The binder covers a surface of strands, flanking loops and one helix on EutL, a bacterial microcompartment shell protein from Escherichia coli, represented here by its circularly permuted BMC domain.

Target sequence: MPALDLIRPSVTAMRVIASVNADFARELKLPPHIRSLGLISADSDDVTYIAADEATKQAMVEVVYGRSLYAGAAHGPSPTAGEVLIMLGGPNPAEVRAGLDAMIAHIENGAAF

Starting minibinder, 63 residues: GMSYSERREQAERIMPELIERIRRSGHSAQIIYALVVLQAALEDDDIASISESELRWARSVIR

Modelled complex:
């Protein structure tokens, strides 16, 4: 696994919102059962999208936002320096945290896919 | 550097502008990330976890 150790996916940002702002929820058109959000950014979009799909099977969460952040070297550094941003939504922070933990485990153990 | 109360005031001012930017122009990953970072810090009442450079970056995303 030496080459994988040199190009290992990693989580670059993680945040939890226990109670989403009502205006934010409205503009994202979140279903009413989504009350908590979890944000994760990582440096491999393929692995992260797979991890997100697995997280929806392991916790009561759904993917409410997903976008690739890197399409080329067009701009300087940003706080989201990873290649992908995923946001999970769930009914409470415990489910969101469980979903994020599942994602982190899959991303950091990319060989498990 | 910036005091705690000044950081909080700036974050509170930036949040509604980012939300209005979504309404006016639609989502972007930068706007979503900035909103989540700011709301998480305000929700935890730990605005010190947001650096001055992150606040400056969040403000620049509005433009």
């Amino acid at each position: 696994m030496p080459a994988l150790d040199l190009i290992r996916p990693s989580v670059t940002a993680m945040r939890v919102i226990a109670s989403v702002n009502a205006d934010f929820a409205r503009e994202l058109k979140l279903p009413p059962h989504i009350r908590s959000l979890g944000l994760i950014s990582a440096d491999s979009d393929d692995v992260t999208y797979i991890a997100a799909d697995e997280a929806t099977k392991q916790a009561m969460v759904e993917v409410v936002y997903g976008r690739s952040l890197y399409a080329g070297a067009a701009h300087g550094p940003s706080p989201t320096a990873g290649e992908v941003l995923i946001m999970l939504g769930g009914p409470n922070p415990a489910e969101v945290r469980a979903g994020l933990d599942a994602m982190i485990a899959h991303i950091e153990n990319g060989a498990a896919f | 550097g910036m005091s705690y109360s000044e950081r909080r005031e700036q974050a509170e001012r930036i949040m509604p502008e980012l939300i209005e930017r979504i309404r006016r122009s639609g989502h972007s990953a930068q706007i979503i990330y900035a909103l989540v970072v700011l709301q998480a810090a305000l929700e935890d009442d730990d605005i010190a976890s947001i650096s001055e450079s992150e606040l400056r970056w969040a403000r620049s995303v509005i433009r």

All structures and outcomes come from computation, not from experiment. Each step makes replacements in the best design so far, and the replaced residues always belong to the binder.

## Step 1

Val36, in helix 2, packs against target Ile17, Phe24 and Leu39; Trp57, in helix 3, touches target Ser78. What is the net effect of V36W and W57N on predicted binding?

Result: A net loss, and both are dropped. The binder cannot be placed reliably. Tryptophan may overfill valine's site, although neither replacement is tested alone.

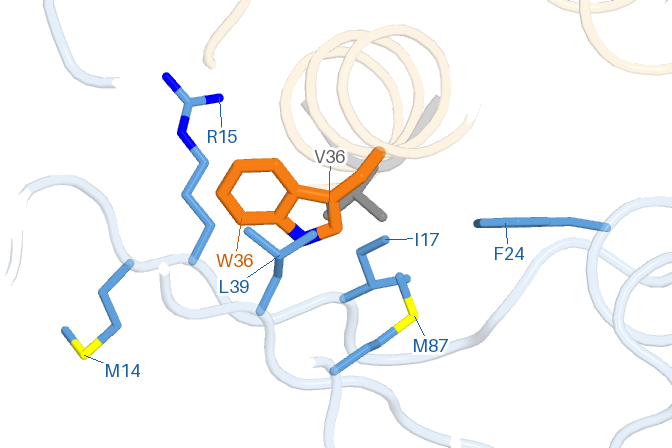
V36W, with the old side chain gray, the new one orange and target residues, including Ile17, Phe24 and Leu39, blue. Each close-up shows one of several predicted models, with close polar atoms joined by dashes; the description keeps to bonds found in a majority of the models.

## Step 2

Gln39, in helix 2, touches target Ile17, Val20 and Asn21 and hydrogen-bonds to the Ser19 and Asn21 backbone. Does Q39I enhance predicted binding?

Result: No, it reduces it, so Gln39 stays. No dependable binding position emerges, perhaps because branched, nonpolar isoleucine fits poorly against the loop's polar backbone.

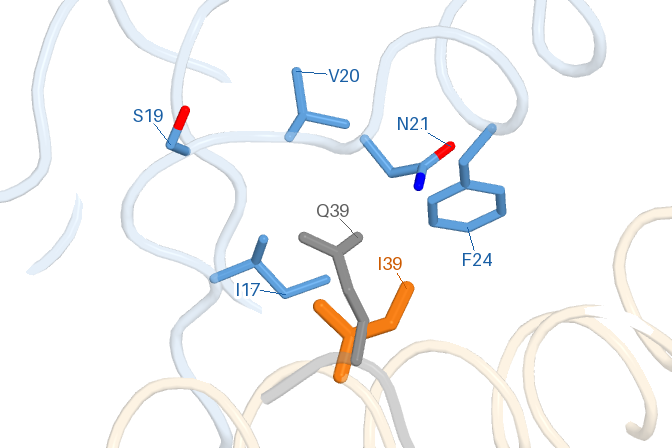
Q39I beside target Ile17, Ser19 and Asn21.

## Step 3

Leu35, in helix 2, rests against target Phe24. Would L35I help or hurt the modelled interaction?

Result: Help, and it is kept. Ile35 still meets target Phe24, now joined by binder Ile22, while binder His27 gains a hydrogen bond to the target Glu27 backbone. Isoleucine's shape may let the helices settle better around the aromatic ring.

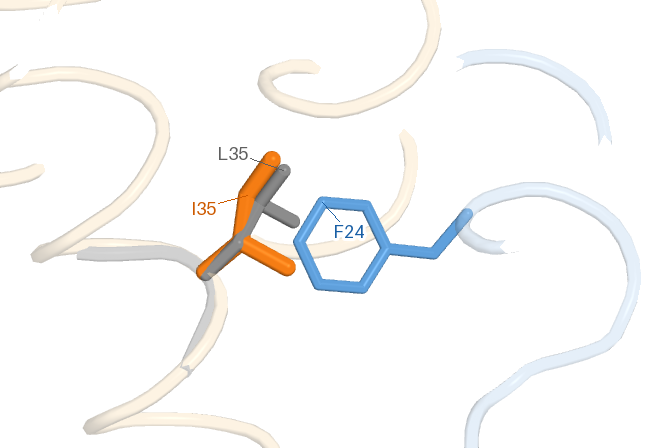
L35I beside target Phe24.

## Step 4

Gln30, in helix 2, has no lasting target contact. What does Q30I do to the predicted strength of the complex?

Result: Strengthens it, and Ile30 is carried forward. It makes no lasting contact either. Neighboring Ala29 gains packing against target Tyr65, but the contacts do not clearly explain the improvement.

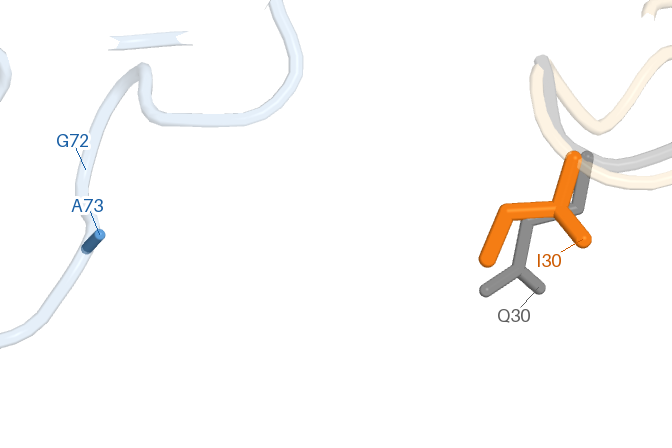
Q30I with target Gly72 and Ala73.

## Step 5

Ile30 lacks a steady partner, while Tyr33, also in helix 2, lies on target Ala13, Leu39 and Leu85. What is the net effect of I30R and Y33M on computed binding?

Result: Probably a net loss, so neither is kept. Arg30 reaches target Ala73, and Met33 touches target Thr80, Ala81 and Leu85. Methionine may cover the hydrophobic strand surface less well than a ring.

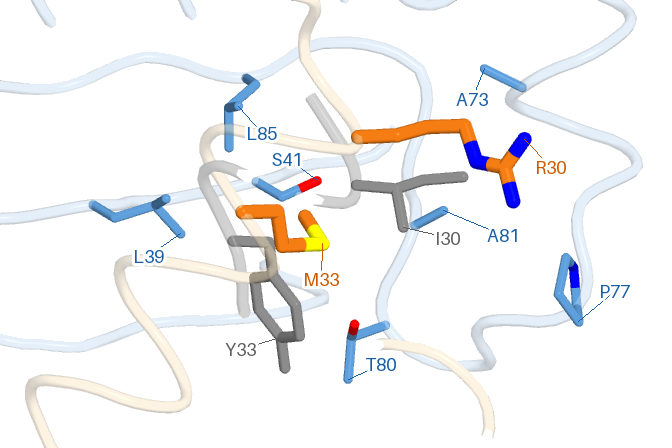
Y33M and I30R with target Leu39, Ala73, Thr80 and Leu85.

## Step 6

His27, in a loop, touches target Leu28 and forms backbone-mediated hydrogen bonds with target Glu27 and Tyr65. Does H27L enhance predicted binding?

Result: No, it is essentially unaltered, and His27 stays. Leu27 packs against target Tyr65, which may offset the lost contacts.

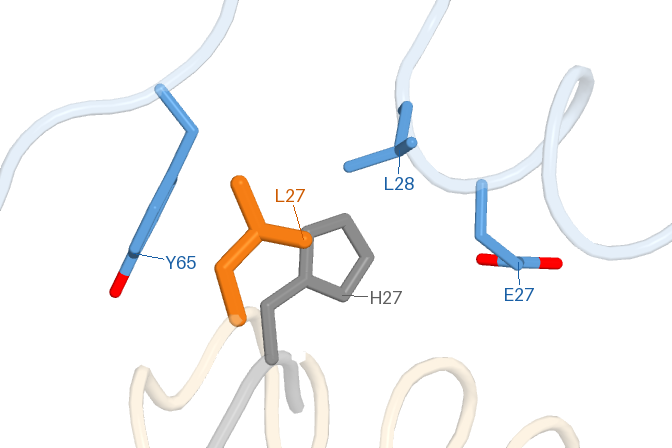
H27L beside target Glu27, Leu28 and Tyr65.

## Step 7

Glu43, in helix 2, touches target Ile17 and Ala18 and hydrogen-bonds to the Ala18 and Ser19 backbone. Would E43D help or hurt the modelled interaction?

Result: Neither, really, and it is not adopted. Asp43 retains the bond to target Ala18, suggesting that a shorter acidic side chain suffices.

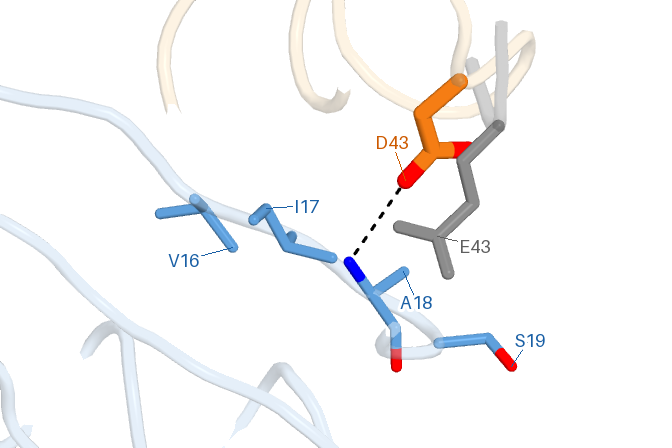
E43D beside target Ile17, Ala18 and Ser19.

## Step 8

Val36 sits among target Ile17, Phe24 and Leu39, while Gln39 and Glu43 hydrogen-bond to the target loop around Ser19. What do V36Y, Q39S and E43M do to the complex's predicted strength?

Result: Weaken it greatly, and all are discarded. With no reliable placement, the cause is uncertain; crowding at position 36 may compound the loss of polar contacts.

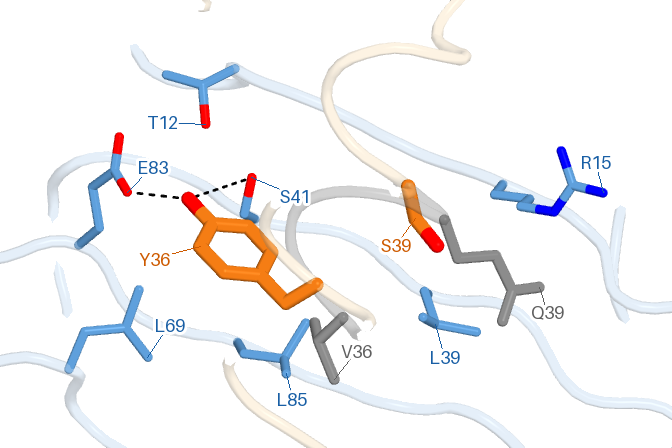
V36Y and Q39S, with the old binder laid onto the new pose, near target Arg15, Leu39 and Leu85.

## Step 9

Ser28, in a loop, only grazes target Tyr65. What is the net effect of S28V on predicted binding?

Result: A net loss, so Ser28 stays. Val28 packs against target Tyr65, but the backbone of binder His27 loses its hydrogen bond to that residue. Branching close to the backbone may distort the loop.

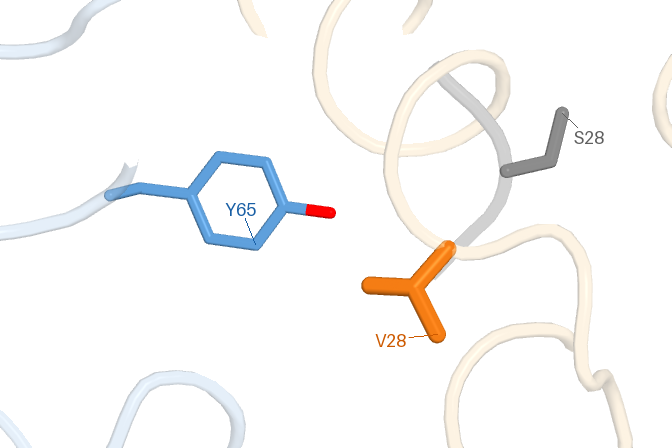
S28V beside target Tyr65.

## Step 10

In helix 2, Ala29 touches target Tyr65 and Arg67, with a backbone hydrogen bond to the former. Val37 brushes target Arg15, and Glu43 bonds to target Ala18 and Ser19. Do A29P, V37I and E43D enhance predicted binding?

Result: Yes, slightly, and all are kept. Pro29 loses the hydrogen bond but adds target Leu69, Ile37 remains peripheral, and Asp43 bonds to target Ala18. Since E43D alone is neutral, proline's packing and rigidity near the helix start may contribute, though this is not isolated.

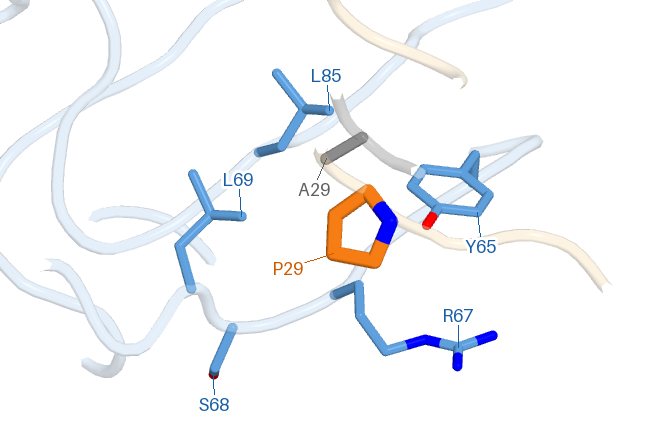
A29P beside target Tyr65, Arg67 and Leu69.

## Step 11

His27 touches target Glu27 and Leu28, and its backbone bonds to target Tyr65. Loop residues Ala48 and Ile50 have no persistent target contacts. Would H27L, A48K and I50L help or hurt the modelled interaction?

Result: Help, and all are carried forward. The Leu27 backbone bonds to target Tyr65 and Arg67, and binder Arg23 gains a salt bridge to target Glu27. Lys48 and Leu50 find no steady partners, and H27L alone is neutral in step 6, so the benefit may be indirect.

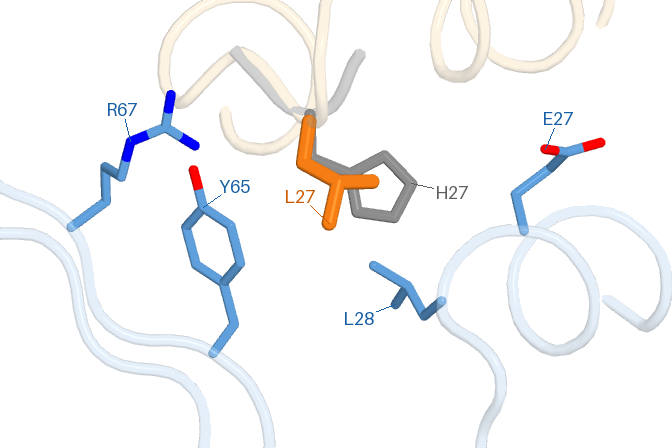
H27L among target Glu27, Leu28, Tyr65 and Arg67.

## Step 12

Ile30 has no regular target contact, while Ala40, further along helix 2, meets target Arg15. What do I30R and A40S do to the complex's computed strength?

Result: Strengthen it slightly, and both join the best design so far. Arg30 skims target Gly76 and Pro77, and Ser40 still meets target Arg15. Polar side chains may suit these surroundings, but neither can take individual credit.

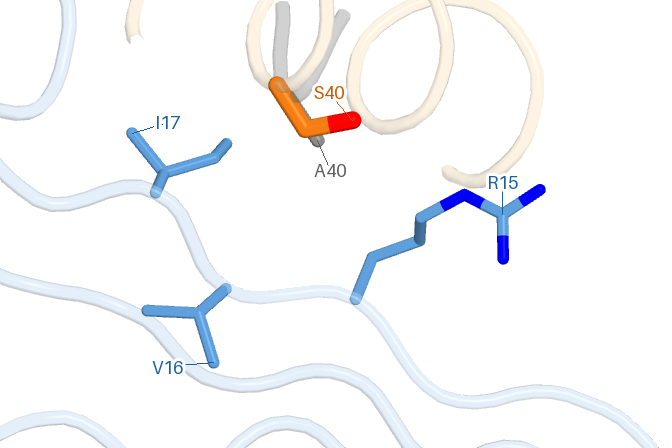
A40S beside target Arg15, Val16 and Ile17.

## Step 13

Ser28 lightly contacts target Tyr65, and Trp57 rests on target Pro79. What is the net effect of S28M and W57M on predicted binding?

Result: No appreciable net effect, and neither is kept. Met28 only brushes target Tyr65 and Arg67, while Met57 loses steady contact, suggesting that the tryptophan's packing contributes little.

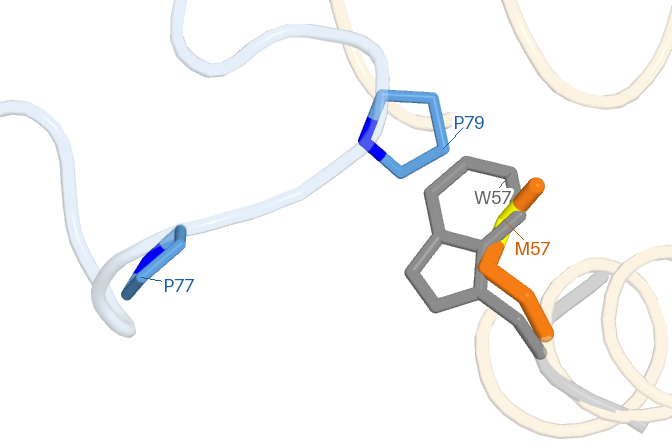
W57M with target Pro77 and Pro79.

## Step 14

Gln10, in helix 1, makes no consistent contact with the target. Does Q10A enhance predicted binding?

Result: No, it reduces it, so Gln10 stays. Ala10 also lacks a partner, yet binder Tyr33, Ser40 and Asp43 lose packing against target Ala13, Arg15 and Ala18, respectively. The binder may shift, but no direct contact explains why.

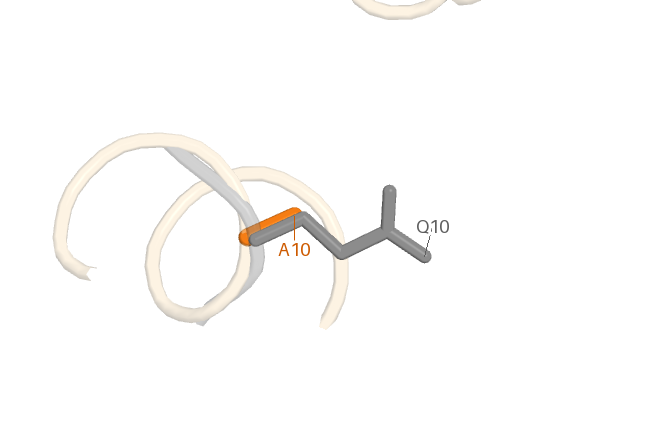
Q10A, with no target residue close enough to be drawn.

## Step 15

Leu27 touches target Tyr65 and bonds to it through the backbone, Arg30 grazes target Gly76 and Pro77, and Tyr33 covers target Ala13, Leu39 and Leu85. Would L27N, R30E and Y33F help or hurt the modelled interaction?

Result: Neither, really, and none is adopted. Asn27 keeps those contacts and hydrogen-bonds to target Arg67, while Glu30 has no steady partner. Phe33 retains tyrosine's partners and adds target Pro79 and Thr80, suggesting that the hydroxyl is dispensable.

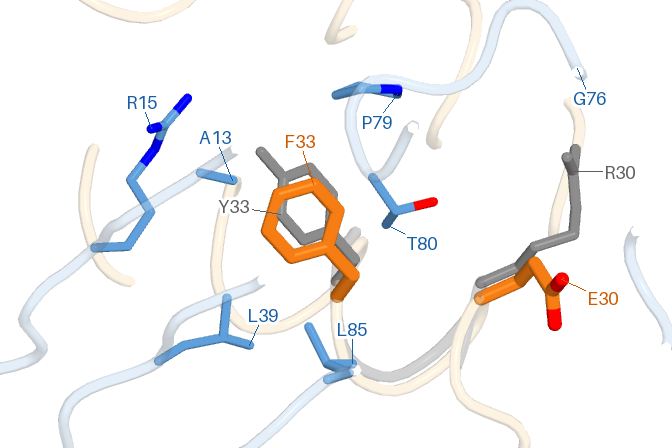
Y33F and R30E with target Ala13, Leu39, Gly76 and Leu85.

## Step 16

Ile19, in helix 1, touches target Asp23 and Phe24; Ile32, in helix 2, nestles among target Phe24, Tyr65 and Met87. What do I19Q and I32Q do to the complex's predicted strength?

Result: Weaken it greatly, so both isoleucines stay. No convincing arrangement emerges. Burying polar amides around target Phe24 is probably costly, though each replacement's share is unknown.

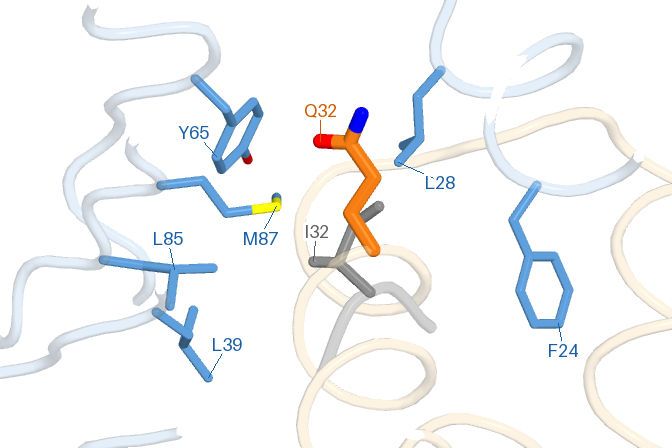
I32Q among target Phe24, Tyr65 and Met87.

## Step 17

Ser28 brushes target Tyr65, while Gln39 touches target Ile17, Val20 and Asn21 and bonds to the loop's backbone. What is the net effect of S28D and Q39A on computed binding?

Result: Essentially none, and neither is kept. Asp28 remains marginal, and Ala39 touches only target Ile17. Glutamine's hydrogen bonds may be dispensable, or offset by new ones from binder Gly26 to target Arg67 and binder Trp57 to target Pro77. This hints that isoleucine's shape is the problem in step 2.

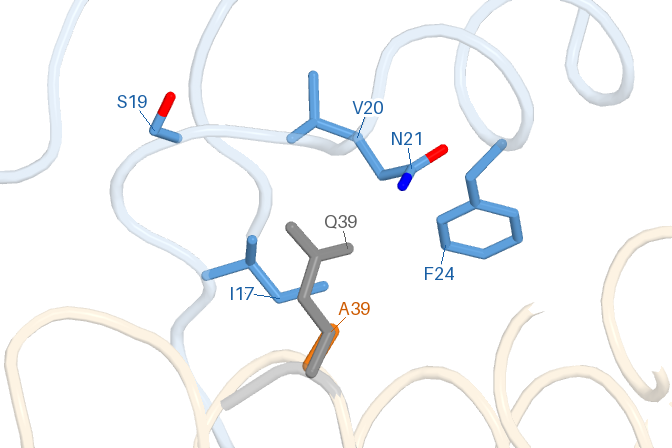
Q39A beside target Ile17, Ser19 and Asn21.

## Step 18

Terminal Gly1 has no lasting target contact, Ile22 in helix 1 meets target Phe24 and Glu27, and Tyr33 covers target Ala13, Leu39 and Leu85. Do G1S, I22L and Y33M enhance predicted binding?

Result: No, they reduce it greatly, and all are dropped. The binder's placement becomes uncertain. Losing the ring may hurt, consistent with step 5, and reshaping position 22 may add to the cost.

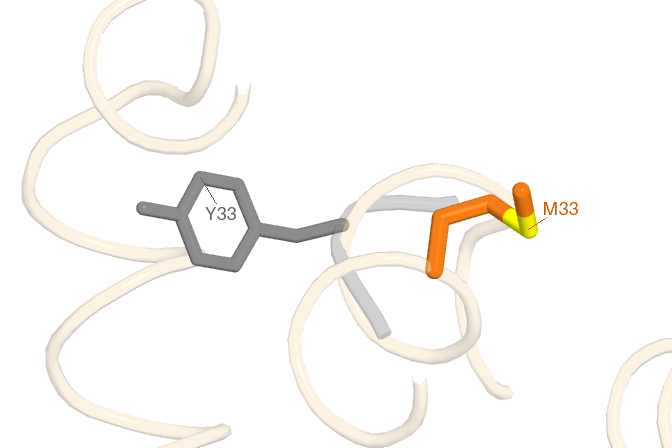
Y33M, with the old binder laid onto the new pose and no target residue close enough to be drawn.

## What this target wants

The overall best design comes from step 12 and is predicted to bind far better than the start. It carries H27L, A29P, Q30R, L35I, V37I, A40S, E43D, A48K and I50L.

Final sequence: GMSYSERREQAERIMPELIERIRRSGLSPRIIYAIVILQSALDDDDIKSLSESELRWARSVIR

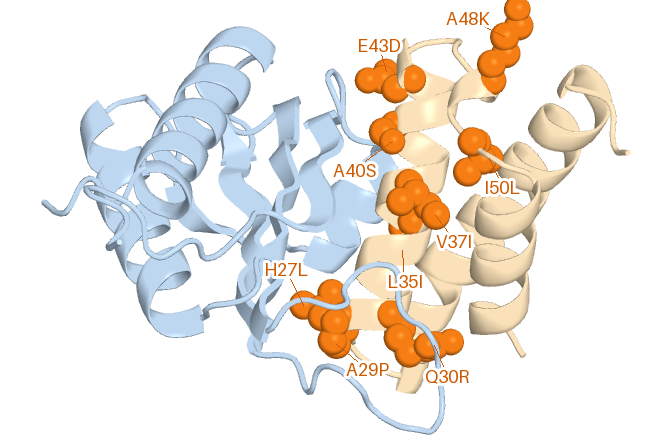
The final complex, with the target pale blue, the binder pale orange and side chains that differ from the start as orange spheres.

The predictions favor an aliphatic cluster around target Phe24, formed by binder Ile19, Ile22, Ile32, Ile35 and Val36, and an aromatic ring at binder position 33 over target Ala13, Leu39 and Leu85.

On one flank, binder Gln39 and an acid at position 43 hydrogen-bond to the target loop around Ser19, although alanine appears tolerable at 39. On the other, binder position 27 accepts several side chains and bonds to target Tyr65 through its backbone, while Pro29 meets target Arg67 and Leu69. Binder Arg23 and Glu54 form salt bridges with target Glu27 and Arg15, whose importance is untested.

The predictions disfavor valine at binder position 28, isoleucine at 39 and alanine at 10. With less certainty, because the evidence comes from combined replacements, they also disfavor large aromatics at 36, methionine at 33 and polar side chains at 19 and 32.